# Nanobody mutations against YolD-like protein

Target, YolD-like protein: MENQSWGTPKIEGRGMVKWQPFASLPEQFIGISEMINDLNKVPKPIVSEDMWEQIERGLIHSMQTHEEILISYYRDGLIHDMYINVQHIEPMLKTIYCTDAFGLNTEFKFDELINMY

Starting nanobody, numbered sequentially along the chain: EVQLVESGGGLVQAGGSLRLSCAASGSLGILNVMGWYRQAPGKQRVVVASITRGGSTSYSNSVKGRFTISRDNAKNTVYLQMNSLKPEDTAVYYCWLLRLFPTDYWGQGTQVTVSS

Computed backbone of the complex, before any changes:
Amino acid sequence: MENQSWGTPKIEGRGMVKWQPFASLPEQFIGISEMINDLNKVPKPIVSEDMWEQIERGLIHSMQTHEEILISYYRDGLIHDMYINVQHIEPMLKTIYCTDAFGLNTEFKFDELINMY
Amino acid sequence: EVQLVESGGGLVQAGGSLRLSCAASGSLGILNVMGWYRQAPGKQRVVVASITRGGSTSYSNSVKGRFTISRDNAKNTVYLQMNSLKPEDTAVYYCWLLRLFPTDYWGQGTQVTVSS
């Protein structure tokens, strides 16, 4: 909610909103965003041996065929899904170098990967 | 689980050669890296050489040109041919296997001693 105020941009200069006494209460609720994130956080999933093998096969398949694959990874208490193309696996750094769906470089540590579809 | 069994260490004069072997057993995964680390007395364990399942090798600068790593995928065995040995190569040599998930595995170590 933001920016641009009501009516339009914000914050940039357009006033806002008044809401001062109440707005200060909601702005202590920058912690509400943190509380919502905490409510969504989960423990790191336990990955079975079969899933580790599936992840490994999928990474190798993507690297060899240049096909996009869908993975799940755990970061900062949250599970995320992302389509990637695997470019290189560097075992000594325990890192998988990929591109995302927009072609931008991204990387994952081995221990962040938890599922593959 | 993975087990690694090293052999081939011993005492050798400077300029000599030794060949280390390490047989791996258990679930090694599809993509793995095998290799050797060494630890001299009082020092940290450092990489010596590594080899991927496809045969790509990497060597530390201190051993390039003198050591050769190879592997036999049918036997799940990695070898380190050590030529032109120097006293500074004296160390415990550890077989190492990186399985991408979940972790690395280490052998018990084999002593290599190079006398001057």

All structures and binding outcomes here are computed, not measured.

## Step 1: T52S/L100G

The binder's T52, in CDR2, has no stable contact, while its L100, in CDR3, rests on target E56, I89 and F110. Predicted binding by the variant resembles that of the running best, so the starting design stays. G100 only grazes F110. Binder F101 trades target I55, L59 and F110 for V47, and binder L98 reaches target K94, so loop rearrangement may offset the loss.

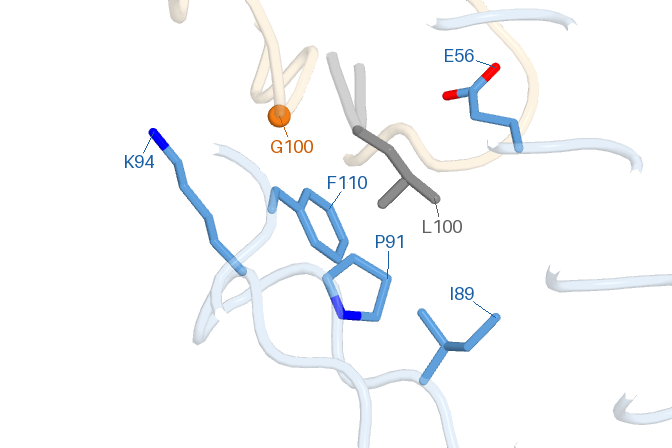
L100G near target E56, I89 and F110, with the old side chain gray, the new one orange and target residues blue. Dashes in these pictures mark polar contacts in a single prediction; only those that persist from model to model count as bonds in the text.

## Step 2: R99T/F101P

In CDR3, R99 forms a salt bridge with target E49, and F101 lies against target W52, I55, L59 and F110. The pair is a predicted regression from the running best. No reliable pose emerges. The lost charge, the lost ring or proline's backbone constraint could each be responsible.

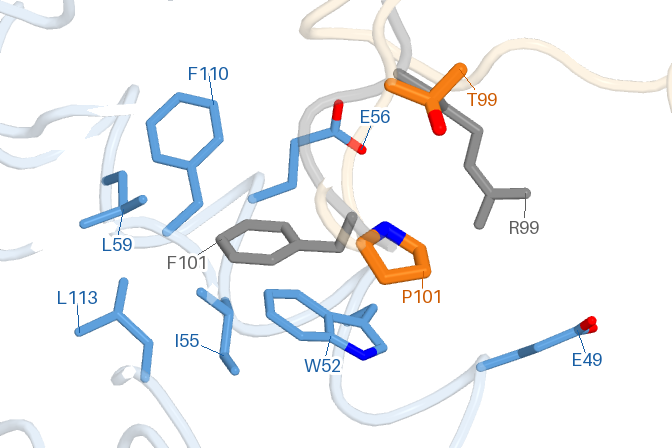
R99T/F101P near target E49, W52, I55, L59 and F110.

## Step 3: L98I/D104G

In CDR3, L98 touches target P91 and D104 pairs with target K94. The resulting nanobody is predicted to bind more loosely than the running best. Its placement is uncertain. Removing the salt bridge is a plausible cost, but cannot be separated from the new branching at 98.

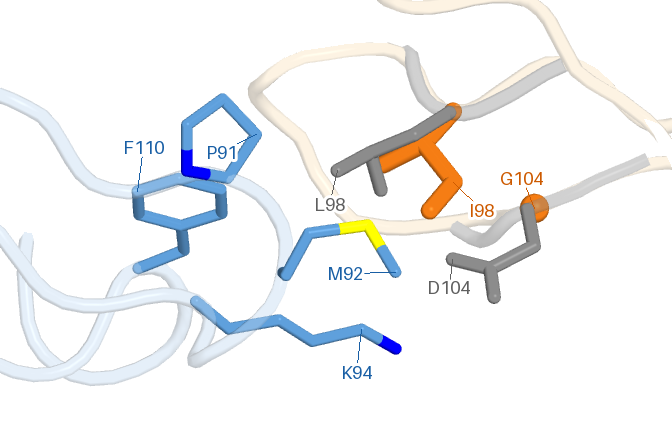
L98I/D104G laid onto the earlier design's pose, near target P91 and K94.

## Step 4: L100S

This mutation replaces the leucine lying on target E56, I89 and F110. The computed verdict is destabilizing for binding. The variant finds no convincing pose. A hydroxyl may suit this largely nonpolar spot poorly; size alone is not the explanation, since glycine was tolerated in step 1.

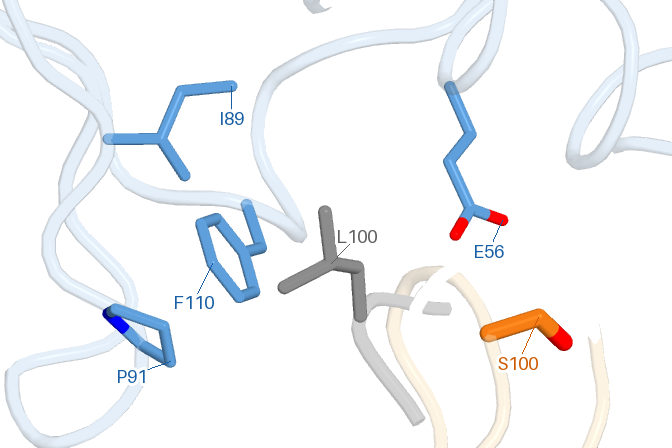
L100S near target E56, I89 and F110.

## Step 5: I30H/L31I

Both CDR1 residues make backbone hydrogen bonds to target E56 and lean on E56 and I60; I30 also reaches target R57, and L31 target I89. Judged against the running best, the pair confers about the same predicted binding and is not kept. Some side-chain packing disappears, including that on R57, but both hydrogen bonds survive, which may explain the tolerance.

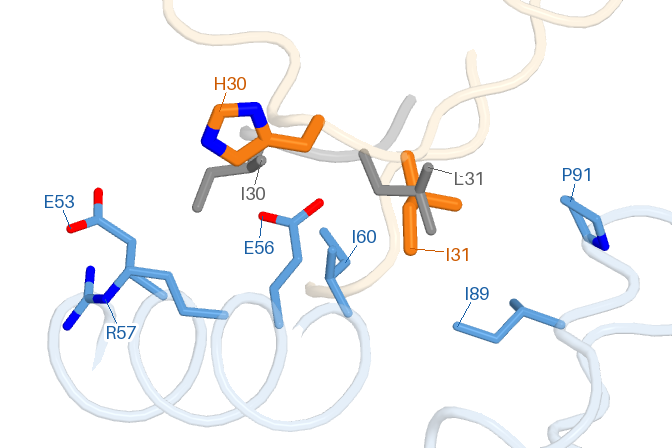
I30H/L31I near target E56, R57, I60 and I89.

## Step 6: G29N

G29, in CDR1, only brushes target E56. Against the running best, the variant loses on predicted affinity. No dependable pose is found. Glycine may allow a backbone shape that presents the next two residues to E56.

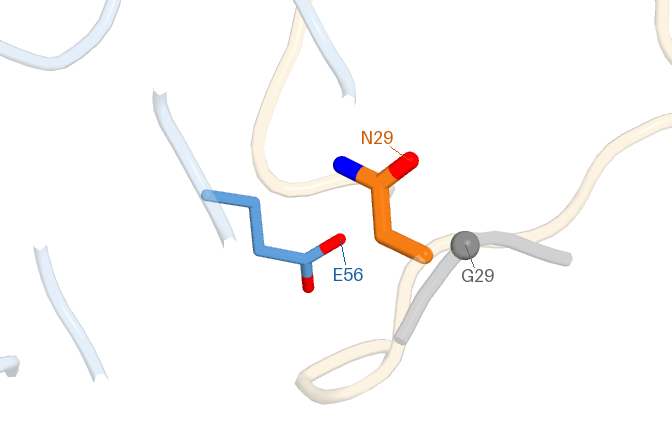
G29N near target E56.

## Step 7: I30L/L98D

Binder I30 hydrogen-bonds through its backbone to target E56 and touches E56, R57 and I60, while binder L98 sits on target P91. Predicted binding surpasses that of the running best, and both mutations are carried forward.

L30 keeps the same partners, and D98 forms a salt bridge with target K94. The pose shifts: binder V33 and T52 meet target M92, W96 leaves it, and L31 loses its hydrogen bond. The charge pair may help, but neither mutation is tested alone.

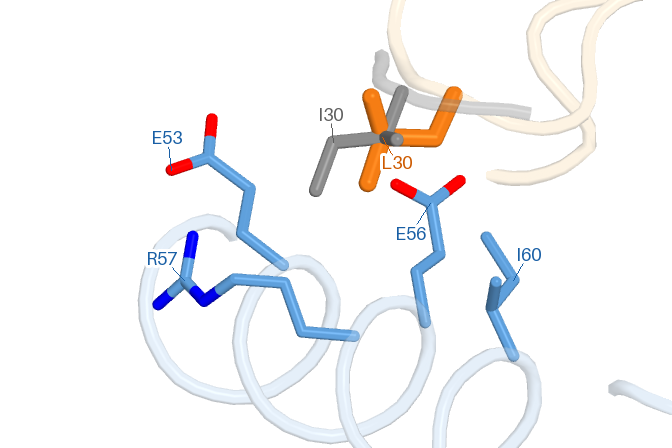
I30L near target E56, R57 and I60.

## Step 8: L100F

In the shifted pose, binder L100 touches target P91, K94 and F110. The mutation is a large predicted improvement on the running best and is kept.

F100 lies against W52, I55, E56 and L59 of a target helix, as well as F110. Its broad ring probably fills this mostly hydrophobic pocket better than leucine can. Binder L31 regains its hydrogen bond to E56 and S50 reaches target M92, although L30 loses some packing and R99 a salt bridge with target E53.

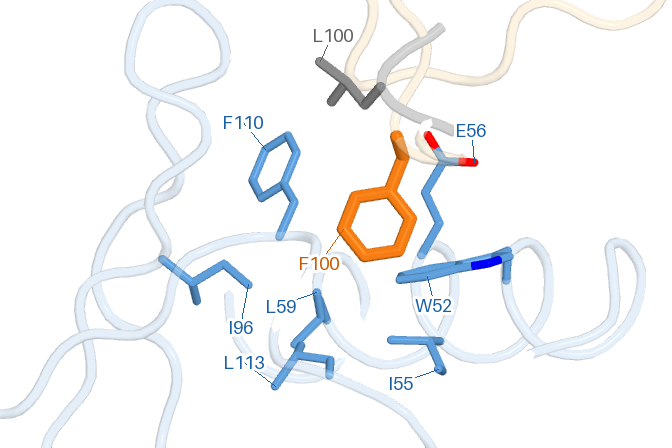
L100F among target W52, I55, E56, L59 and F110.

## Step 9: T52R/F100V

Binder T52 rests on target M92, and F100 occupies the pocket. This variant is expected to bind far more loosely than the running best. It has no trustworthy pose. Valine is probably too short for the pocket, and arginine may also crowd M92.

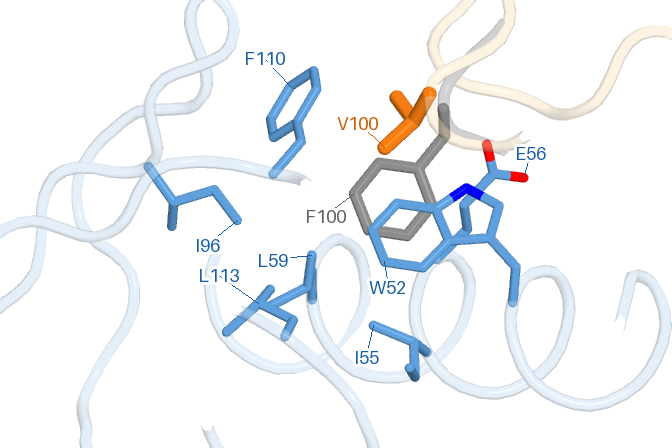
F100V among target W52, I55, L59 and F110.

## Step 10: S58I

S58, in CDR2, skims target M92. The computed verdict is roughly neutral, and serine stays. Isoleucine does settle against M92, but this contact may be too peripheral to matter.

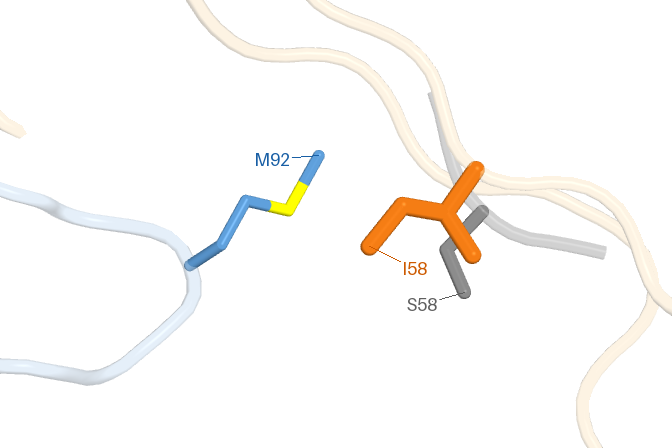
S58I near target M92.

## Step 11: R99Y

Binder R99 makes a backbone hydrogen bond to target K94. Judged against the running best, the mutation diminishes predicted binding. Y99 only grazes K94, and the bond is gone. Tyrosine may reposition the loop, and it offers no positive charge to the target's nearby glutamates.

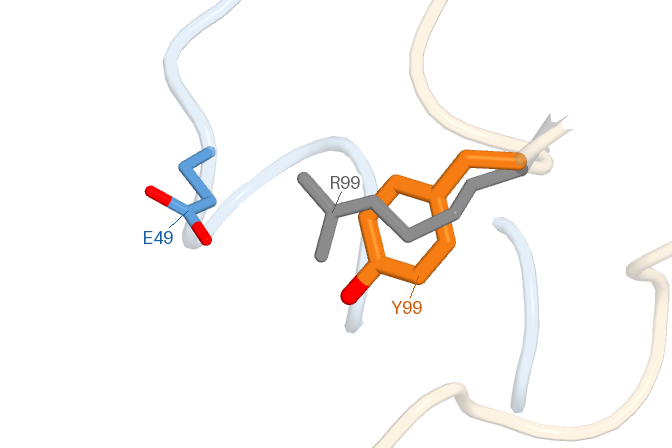
R99Y near target E49.

## Step 12: S56G/F101A

Binder S56, in CDR2, lightly touches target M92, and F101 now contacts only target W52. The variant wins on predicted affinity and becomes the running best. G56 and A101 keep those same partners, so the contacts do not explain the gain. With F100 in the pocket, a second ring may be surplus, though the glycine could also contribute.

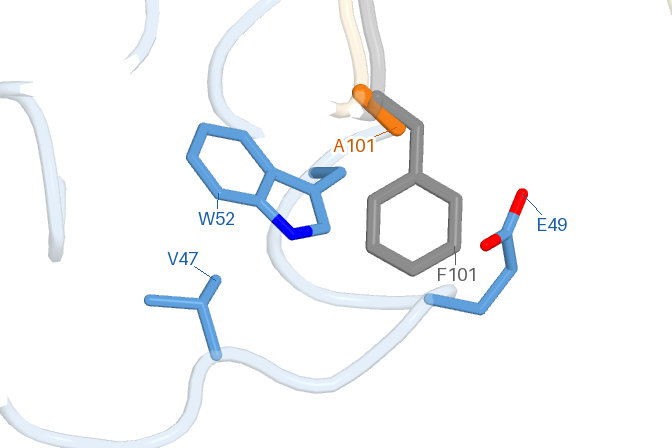
F101A near target V47, E49 and W52.

## Step 13: G56R

Binder G56 makes only a glancing contact with target M92. Predicted binding resembles that of the running best, and glycine stays. R56 lies against target E90 and forms a salt bridge with it, but an exposed charge pair may barely repay the cost of displacing water.

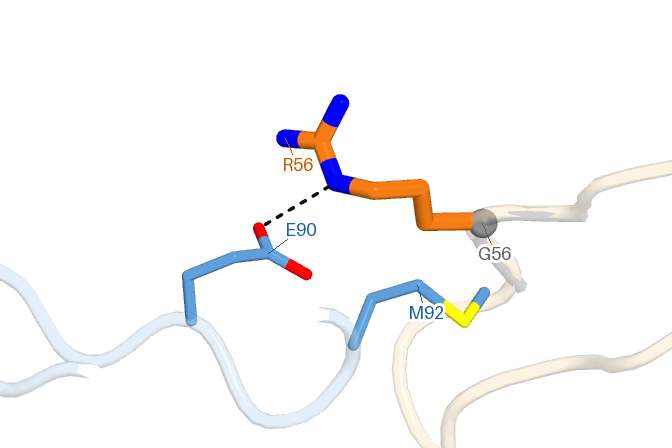
G56R near target E90 and M92.

## Step 14: S58N/F100G

Binder S58 brushes target M92, while F100 fills the pocket between target W52 and F110. The pair is a predicted regression. N58 rests on M92, but G100 only grazes target W52, K94 and F110, and binder R99 moves its hydrogen bond from K94 to W52. Emptying the pocket is the likelier cost, given that position 58 tolerated isoleucine.

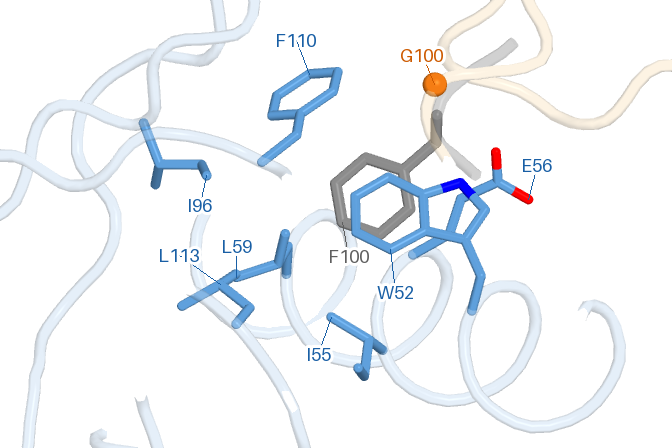
F100G among target W52, I55, L59 and F110.

## Step 15: I51F

Binder I51, in CDR2, has little contact beyond a touch on target M92. The variant is predicted to bind far more loosely than the running best. F51 makes no lasting target contact. This position usually faces a nanobody's core, so the ring may distort CDR2 from within.

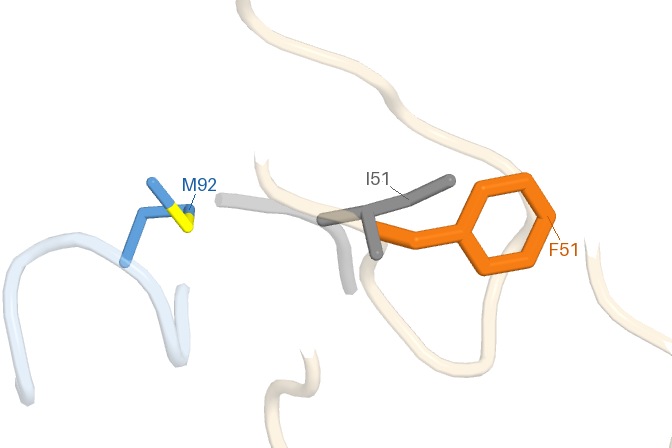
I51F near target M92.

## Step 16: A101V/P102M

Both CDR3 residues lie on target W52. The computed verdict is strongly destabilizing for binding. V101 adds target F110 and D111, M102 moves to target E49, and binder R99 exchanges its hydrogen bond to target K94 for a salt bridge with E53. Added bulk or the loss of proline's rigidity may distort the loop despite the new contacts.

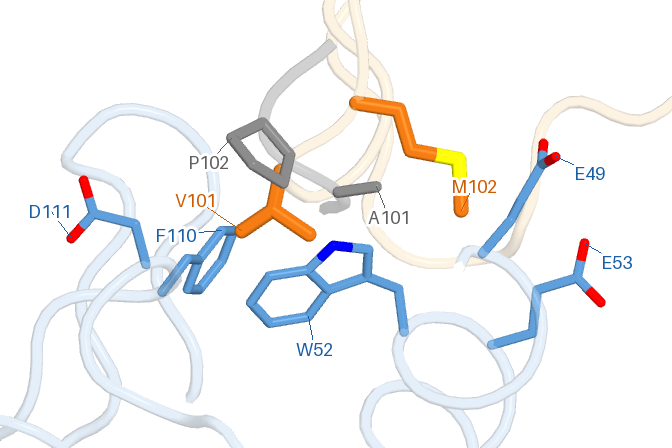
A101V/P102M near target E49, W52, F110 and D111.

## Step 17: R99S/F100M

In the running best, R99 pairs with target E49 and hydrogen-bonds to target K94, and F100 fills the pocket. The mutations confer greatly diminished predicted binding. S99 loses both interactions, while M100 reaches the same residues as phenylalanine. That points toward position 99, although flexible methionine may also fit less snugly than a ring.

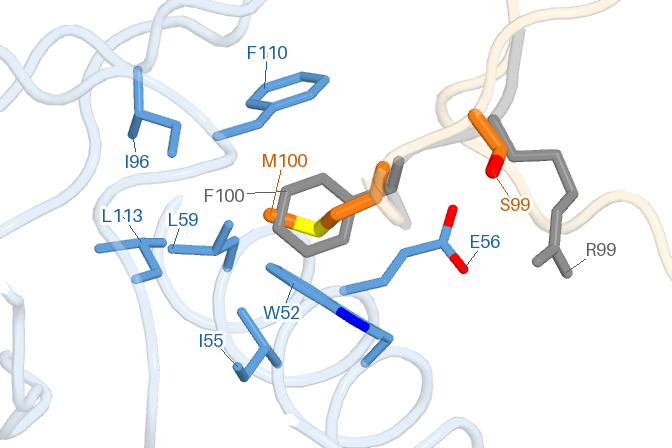
R99S/F100M by target W52, I55, L59 and F110.

## Step 18: L30I/D98G

Binder L30 hydrogen-bonds to target E56 and touches I60, and D98 pairs with target K94. The variant about ties on predicted affinity and is not kept. I30 preserves both contacts. G98 has no stable partner, but binder D104 takes over the salt bridge with K94, which may compensate.

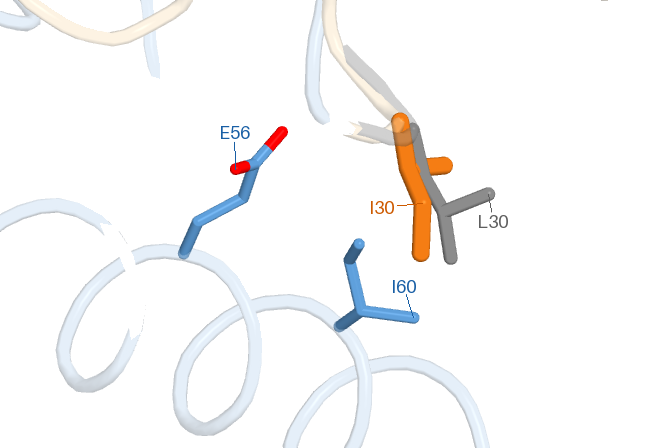
L30I near target E56 and I60.

## The resulting design

The best design comes from step 12 and carries I30L/S56G/L98D/L100F/F101A. Its modelled interface is confident, and its predicted binding is far better than the starting design's.

Final sequence: EVQLVESGGGLVQAGGSLRLSCAASGSLGLLNVMGWYRQAPGKQRVVVASITRGGGTSYSNSVKGRFTISRDNAKNTVYLQMNSLKPEDTAVYYCWLDRFAPTDYWGQGTQVTVSS

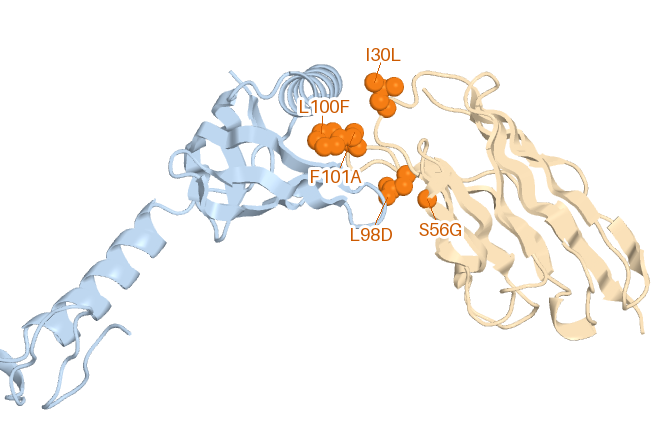
The final complex, with the target pale blue, the binder pale orange and side chains that differ from the start as orange spheres.

## What this target wants

The predictions favor phenylalanine at binder position 100, in the pocket formed by target W52, I55, E56, L59 and F110. This is the only gain traced to a single mutation. Beside it, they favor small A101 and rigid P102 against target W52, arginine at 99 for target E49 and K94, and an aspartate within reach of K94, at 98 or apparently 104.

In CDR1, they favor glycine at 29, then backbone hydrogen bonds from 30 and 31 to target E56, with aliphatic side chains against I60 and I89, though position 30 has some latitude. Binder V33, S50 and T52 cover target P91 and M92 with compact side chains, and extra contacts from 56 or 58 bring no clear predicted benefit.

The changes to avoid are asparagine at 29, a ring at 51 and replacing R99, along with the mutations at 100 to 102 that appear only in weaker variants of the phenylalanine-anchored design: giving up F100, or enlarging A101 while removing P102.